# Fitting a minibinder to very short patch repair endonuclease

The site considered here on very short patch repair endonuclease poses a problem of mixed chemistry. Along one helix, aromatic and aliphatic side chains lie among arginines, lysine and glutamates, so a binder has to cover oily surface while accommodating charges that are costly to take out of water.

Target sequence: MSHIRGKETSIEVLVRSYLFRHGLRFRKNDRRYPGHPDVVLPKWRTIVFVNGCFWHVHANCKAFSRPKSNVEFWSVKLMRNGERDRLQHTQLVADGWRVIVVWECELAKPVREARLARLYDQITATPDGQPGIIDDTIPAGSKGEPGAIE

Starting binder sequence: QFNMGGFSPSLVKKLNKVEKDFDKLFDRVEKKGKGTKKEMKEFKEFRKKFKKLFKEFNKELAAQ

Modelled complex:
């Protein structure tokens, strides 16, 4: 599996198009920040990552299937990806950013519009926003596991 | 490339080197569709290297 770009419309484009149509200004794919975030909105001190569920090891995701062939090969790649994500998001929060993670499964057609509207609200509802990680797919009170596949 | 200004530069450089070496192996095996027994053994060694490195990053993170 090489990219999520093999889909008809990339999930990154869906998110950026929605935010642009609703009047938000942002930098895309900014390499100056840990993780080269898909969307950087300096006005709201907010960074958005748009994550493919397989590639970023979305915990408890039914859209994500663990590899069935080349298991050792994929498990190392995916473990590395999950740990990188966690460290990069933590550093961004330490640098004063609100980090919002939007998962591929949250952008499936039946739930897409609701999720994008909620993303807009998460960005704009608190202009002085507090640093932290917003991931609507993590149950309240749950501690996130690293993306390890061992 | 891993870019983390809050961690020691030597640790970041070490991770970047190991990741570069890993990515070369990963790409080679992915292009072939199948890894040799030797290459699968190399993946196991990279798993150990990554686990050690991420433990060091976690120690630095806890010290922040």
């Amino acid at each position: 599996m090489s990219h999520i770009r093999g889909k008809e419309t990339s999930i990154e484009v869906l998110v950026r198009s929605y935010l642009f149509r609703h009047g938000l200004r942002f930098r895309k794919n900014d390499r100056r920040y840990p993780g080269h975030p898909d969307v950087v909105l300096p006005k709201w001190r907010t960074i958005v990552f748009v994550n493919g569920c397989f590639w970023h090891v979305h915990a408890n995701c039914k859209a994500f299937s663990r590899p069935k062939s080349n298991v050792e090969f994929w498990s190392v790649k995916l473990m590395r990806n999950g740990e990188r994500d966690r460290l990069q998001h933590t550093q961004l929060v330490a640098d004063g950013w609100r980090v919002i993670v939007v998962w591929e499964c949250e952008l499936a057609k039946p739930v897409r519009e609701a999720r994008l509207a909620r993303l807009y609200d998460q960005i704009t509802a608190t202009p002085d926003g507090q640093p932290g990680i917003i991931d609507d797919t993590i149950p309240a009170g749950s501690k996130g596991e690293p993306g390890a596949i061992e | 490339q891993f870019n983390m200004g809050g961690f020691s530069p030597s640790l970041v450089k070490k991770l970047n080197k190991v990741e570069k070496d890993f990515d070369k192996l990963f790409d080679r095996v992915e292009k072939k569709g199948k890894g040799t027994k030797k290459e699968m053994k190399e993946f196991k060694e990279f798993r150990k290297k990554f686990k050690k490195l991420f433990k060091e990053f976690n120690k630095e993170l806890a010290a922040q």

The binder has 64 residues, arranged as an N-terminal loop and two helices. Every structure and outcome here is predicted, and none rests on a measurement. Each variant is built from and compared with the baseline, the best design so far.

## M40H

Can histidine replace the binder's M40, which only grazes target E72 and F73 from helix 2? The variant comes out far behind in the prediction, with no reliable placement on the target. Such marginal contacts do not explain so large an effect.

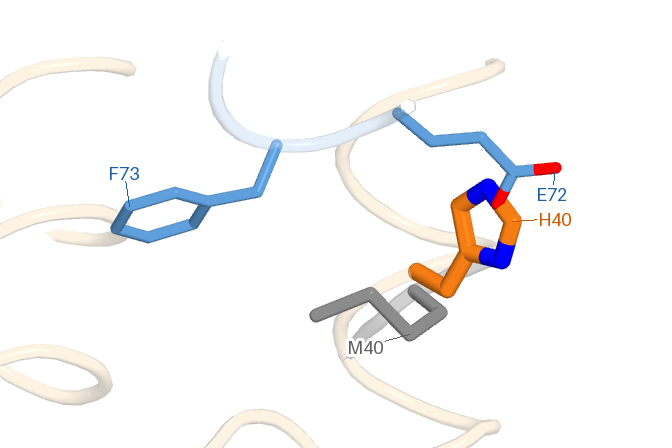
M40H beside target E72 and F73, with the old side chain gray, the new one orange and target residues blue. Throughout, dashed lines are the polar contacts of just the one model drawn; the description keeps to bonds found in a majority of the models.

## E19I

What does isoleucine do in place of E19, a helix 1 residue that lies against target R80 and R84 and forms salt bridges with them? Predicted binding is much weaker, and the complex is uncertain. Isoleucine offers packing surface but no charge, so the lost ion pairs are the likely cause.

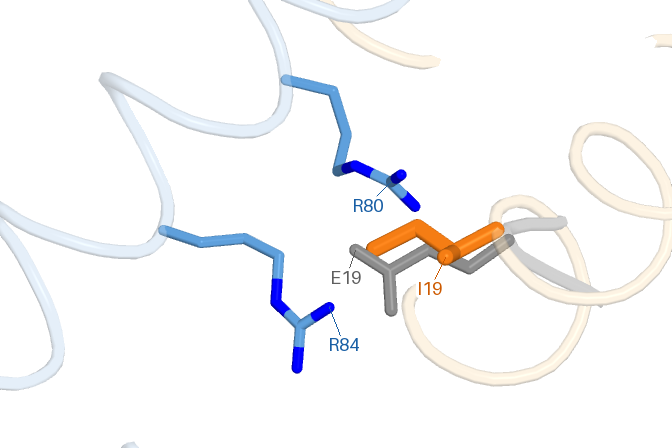
E19I with target R80 and R84, overlaid on the baseline pose.

## F22W and F50R

Binder F22 rests on target V76 and K77, and binder F50 on V76 and R80. How do tryptophan at 22 and arginine at 50 compare? Together they fall far behind in the prediction and yield no dependable pose. The larger ring may crowd the interface, or the arginine may repel target R80, but the effects cannot be separated.

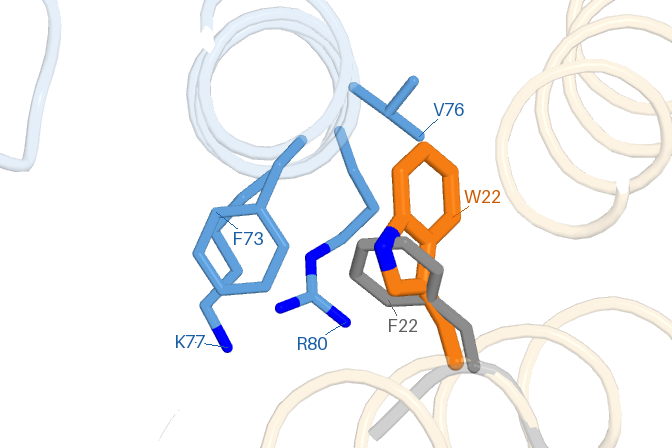
F22W near target F73, V76, K77 and R80, overlaid on the baseline pose.

## D23G

What if D23, which forms salt bridges from helix 1 to target K77 and R80, becomes glycine? The substitution is predicted to weaken binding greatly, leaving the binder's position unresolved. Glycine removes the charge and tends to loosen helices, and both may matter.

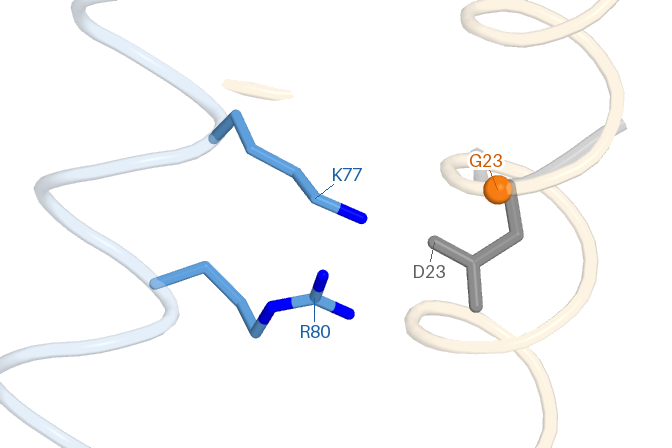
D23G with target K77 and R80, overlaid on the baseline pose.

## F54K

How does lysine fare at F54, where a helix 2 ring sits among target R80, E83, R84 and L87? Predicted binding is weaker. The lysine pairs with E83 and still touches L87, but the binder shifts and its N-terminal contacts rearrange. The new salt bridge apparently does not repay the loss of the ring's broad packing.

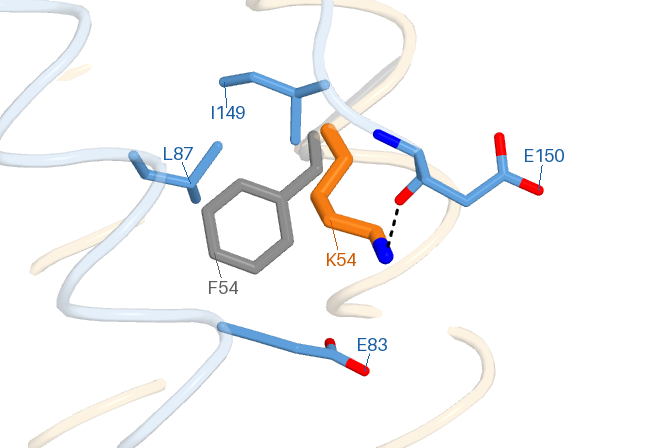
F54K near target E83 and L87, with the old binder overlaid on the new pose.

## F26L

Can leucine stand in for F26, which meets target F73, W74 and K77 from helix 1? This variant comes out behind in the prediction. The binder adopts a different pose, with L26 against target R80. The smaller, branched side chain probably fills the aromatic patch less well than a flat ring.

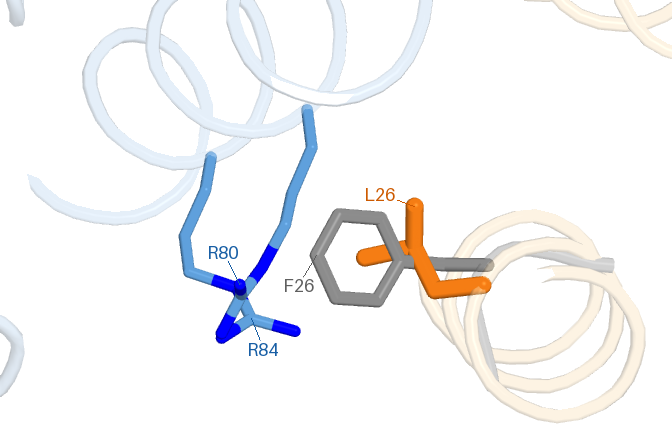
F26L near target R80 and R84, with the old binder overlaid on the new pose.

## F43Y and R47L

On helix 2, F43 contacts target F73, while R47 hydrogen-bonds to target S75 and leans on V76. What follows from tyrosine at 43 and leucine at 47? Predicted binding is far weaker, and no convincing complex emerges. Burying a hydroxyl or losing the hydrogen bond could be responsible.

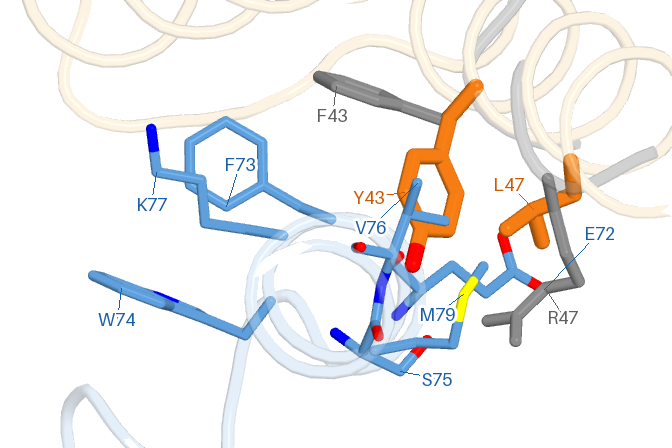
F43Y and R47L near target F73, S75 and V76, overlaid on the baseline pose.

## F57D

What happens when the binder's F57, which covers target L87, becomes aspartate? The variant lands far behind in the prediction and cannot be placed with confidence. A short, charged side chain is presumably a poor partner for leucine's hydrocarbon surface.

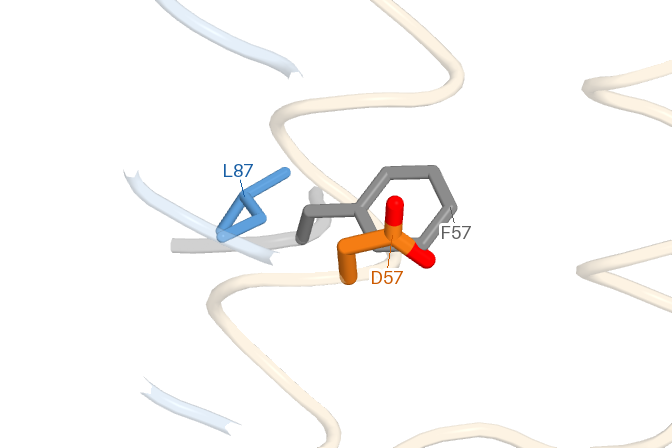
F57D beside target L87.

## K44E and R47S

Binder K44 only brushes target E72, whereas binder R47 engages S75 and V76. How does the design respond to glutamate at 44 and serine at 47? The pair is predicted to weaken binding sharply, with no settled pose. Glutamate may repel E72, and serine, like leucine earlier, lacks arginine's long polar reach. Neither variant isolates position 47, however.

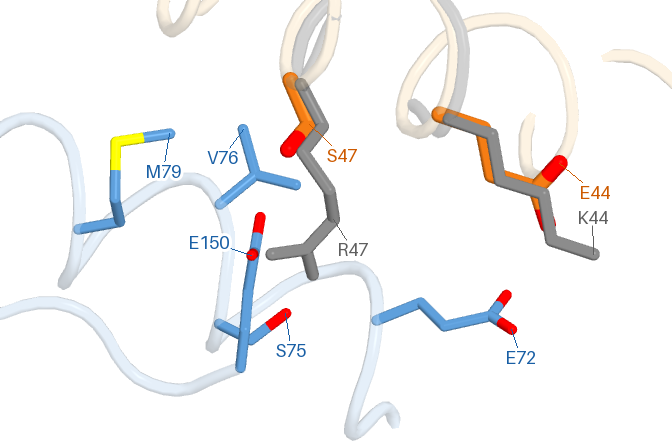
K44E and R47S near target E72, S75 and V76, overlaid on the baseline pose.

## F43D

Does aspartate suit binder position 43, where phenylalanine lies against target F73? Predicted binding is much weaker, and the docking is uncertain. The likely cost is the exchange of aromatic packing for a negative charge close to target E72.

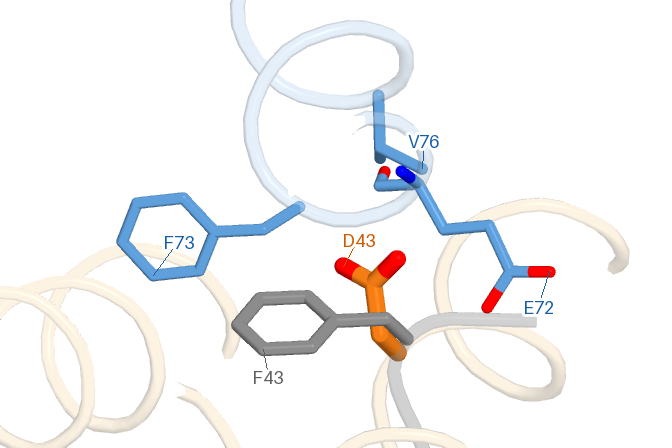
F43D with target E72, F73 and V76, overlaid on the baseline pose.

## E30M

What does methionine do in place of E30, a helix 1 residue that scarcely reaches target F73 and W74? The variant comes out ahead in the prediction and becomes the baseline. M30 settles against W74, suggesting that a flexible, nonpolar chain suits the indole ring better than a carboxylate does.

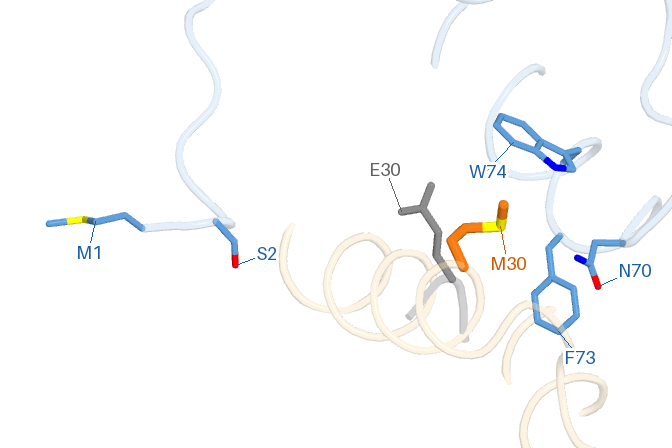
E30M near target N70, F73 and W74.

## E19K

What if binder E19, the salt-bridge partner of target R80 and R84, reverses its charge by becoming lysine? Predicted binding is far weaker, with no trustworthy pose. Lysine probably repels the arginines, and together with E19I this result points to a need for negative charge here.

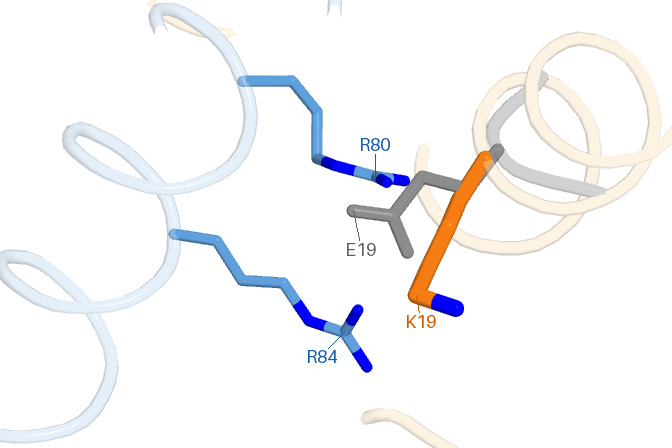
E19K with target R80 and R84, overlaid on the baseline pose.

## M40H with M30 present

In the current baseline, binder M40 sits against target E72 and F73. How does histidine fare in this setting? It is predicted to strengthen binding, and it joins E30M in the baseline. H40 keeps the contact with F73, which alone does not explain the gain. Since the same substitution falls far behind in the starting design, its value seems to depend on position 30, which faces the same aromatic patch.

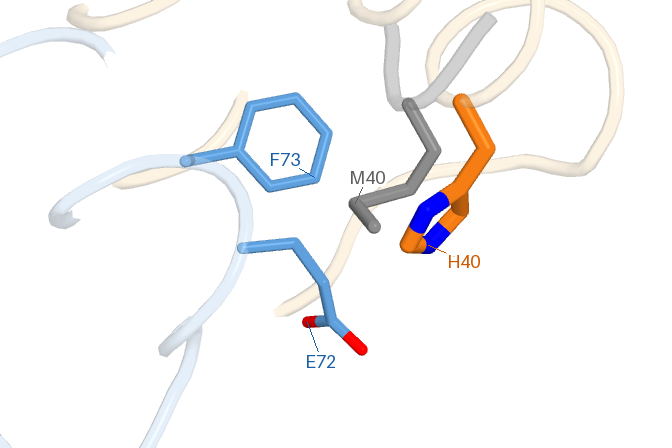
M40H beside target E72 and F73.

## K31R

Does it matter if K31, a helix 1 residue with no consistent target contact, becomes arginine? The variant comes out far behind in the prediction. The arginine makes no lasting contact either, but the pose shifts, parting binder F2 from target Q88 and binder F54 from target M79. The contacts do not reveal why so mild a substitution moves the binder.

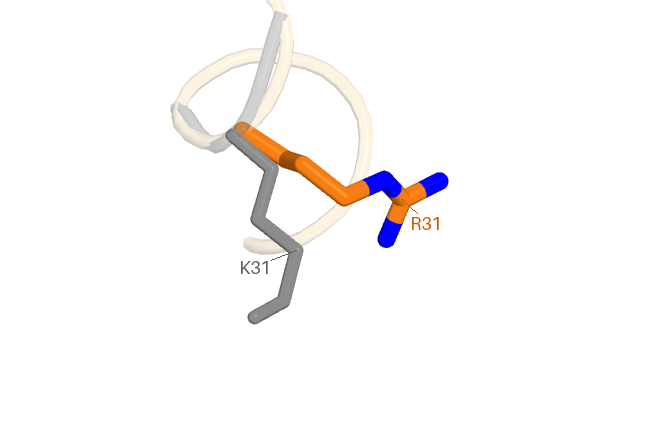
K31R with the old binder overlaid on the new pose and no target residue near enough to draw.

## M4W

How does tryptophan compare with M4, which reaches from the binder's loop to target P34, L87, Q88 and Q91? Predicted binding is weaker. W4 touches target R84 and L87 but gives up methionine's other partners, perhaps because a rigid, bulky ring cannot follow the same contour.

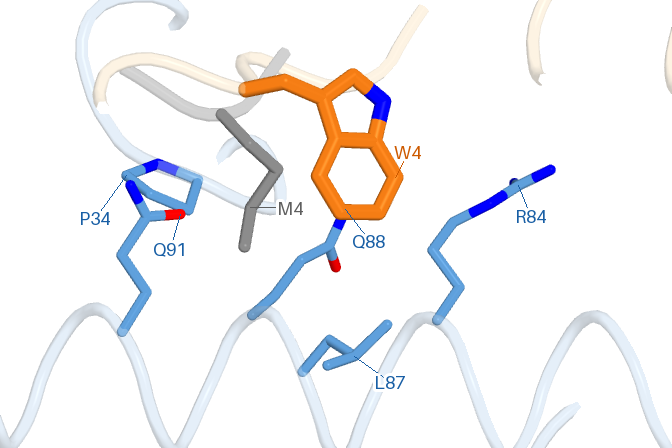
M4W among target P34, R84, L87, Q88 and Q91.

## F2Q and L15F

In the binder's loop, F2 lies on target R84, L87 and Q88, while L15 in helix 1 has no regular target partner. What comes of glutamine at 2 and phenylalanine at 15? Predicted binding is stronger, and both substitutions enter the baseline.

Q2 stays against R84 and hydrogen-bonds to Q88, and F15 also reaches R84. Nearby, the backbone of binder N3 gains hydrogen bonds to target Q88 and the backbone of target G35, and binder F7 meets L87. Glutamine may help reseat the loop while the new ring covers the arginine, but neither substitution can be credited alone.

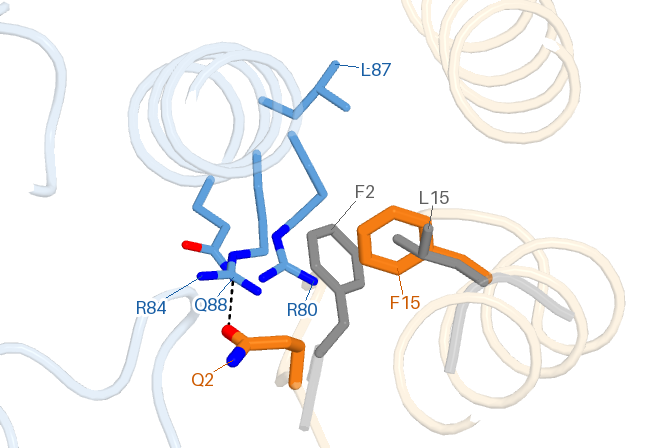
F2Q and L15F near target R80, R84, L87 and Q88.

## The resulting design

The best design overall carries F2Q, L15F, E30M and M40H. It comes out far ahead of the start in the prediction, and its interface is modelled with confidence.

Final binder sequence: QQNMGGFSPSLVKKFNKVEKDFDKLFDRVMKKGKGTKKEHKEFKEFRKKFKKLFKEFNKELAAQ

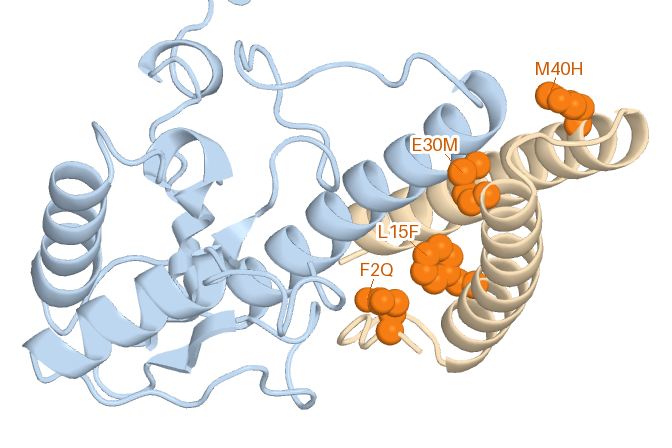
The whole final complex, with the target pale blue, the binder pale orange and side chains that differ from the start as orange spheres.

## What this target wants from a binder

At the center of the site, the predictions favor acidic residues at binder positions 19 and 23, facing the basic cluster of target K77, R80 and R84. Around them they favor keeping phenylalanines: 26 and 43 on target F73, 54 and 57 on target L87, and 22 and 50 on target V76, although these last two are only tested together. Binder R47, which reaches target S75, also looks worth keeping on the evidence of paired substitutions.

At the aromatic end, the predictions favor methionine at binder position 30 and, with it in place, histidine at 40, which hydrogen-bonds to target E72 in the final model. At the other end, they favor a flexible methionine at 4 and the combination of polar Q2 with aromatic F15, all near target R84, L87 and Q88.

They disfavor removing or reversing the binder's central negative charges, putting charged side chains in place of its interface rings, and changing size as in F26L or M4W. Even a conservative substitution outside the contact surface, such as K31R, can carry a large predicted cost, so each one needs judging in the design that will carry it.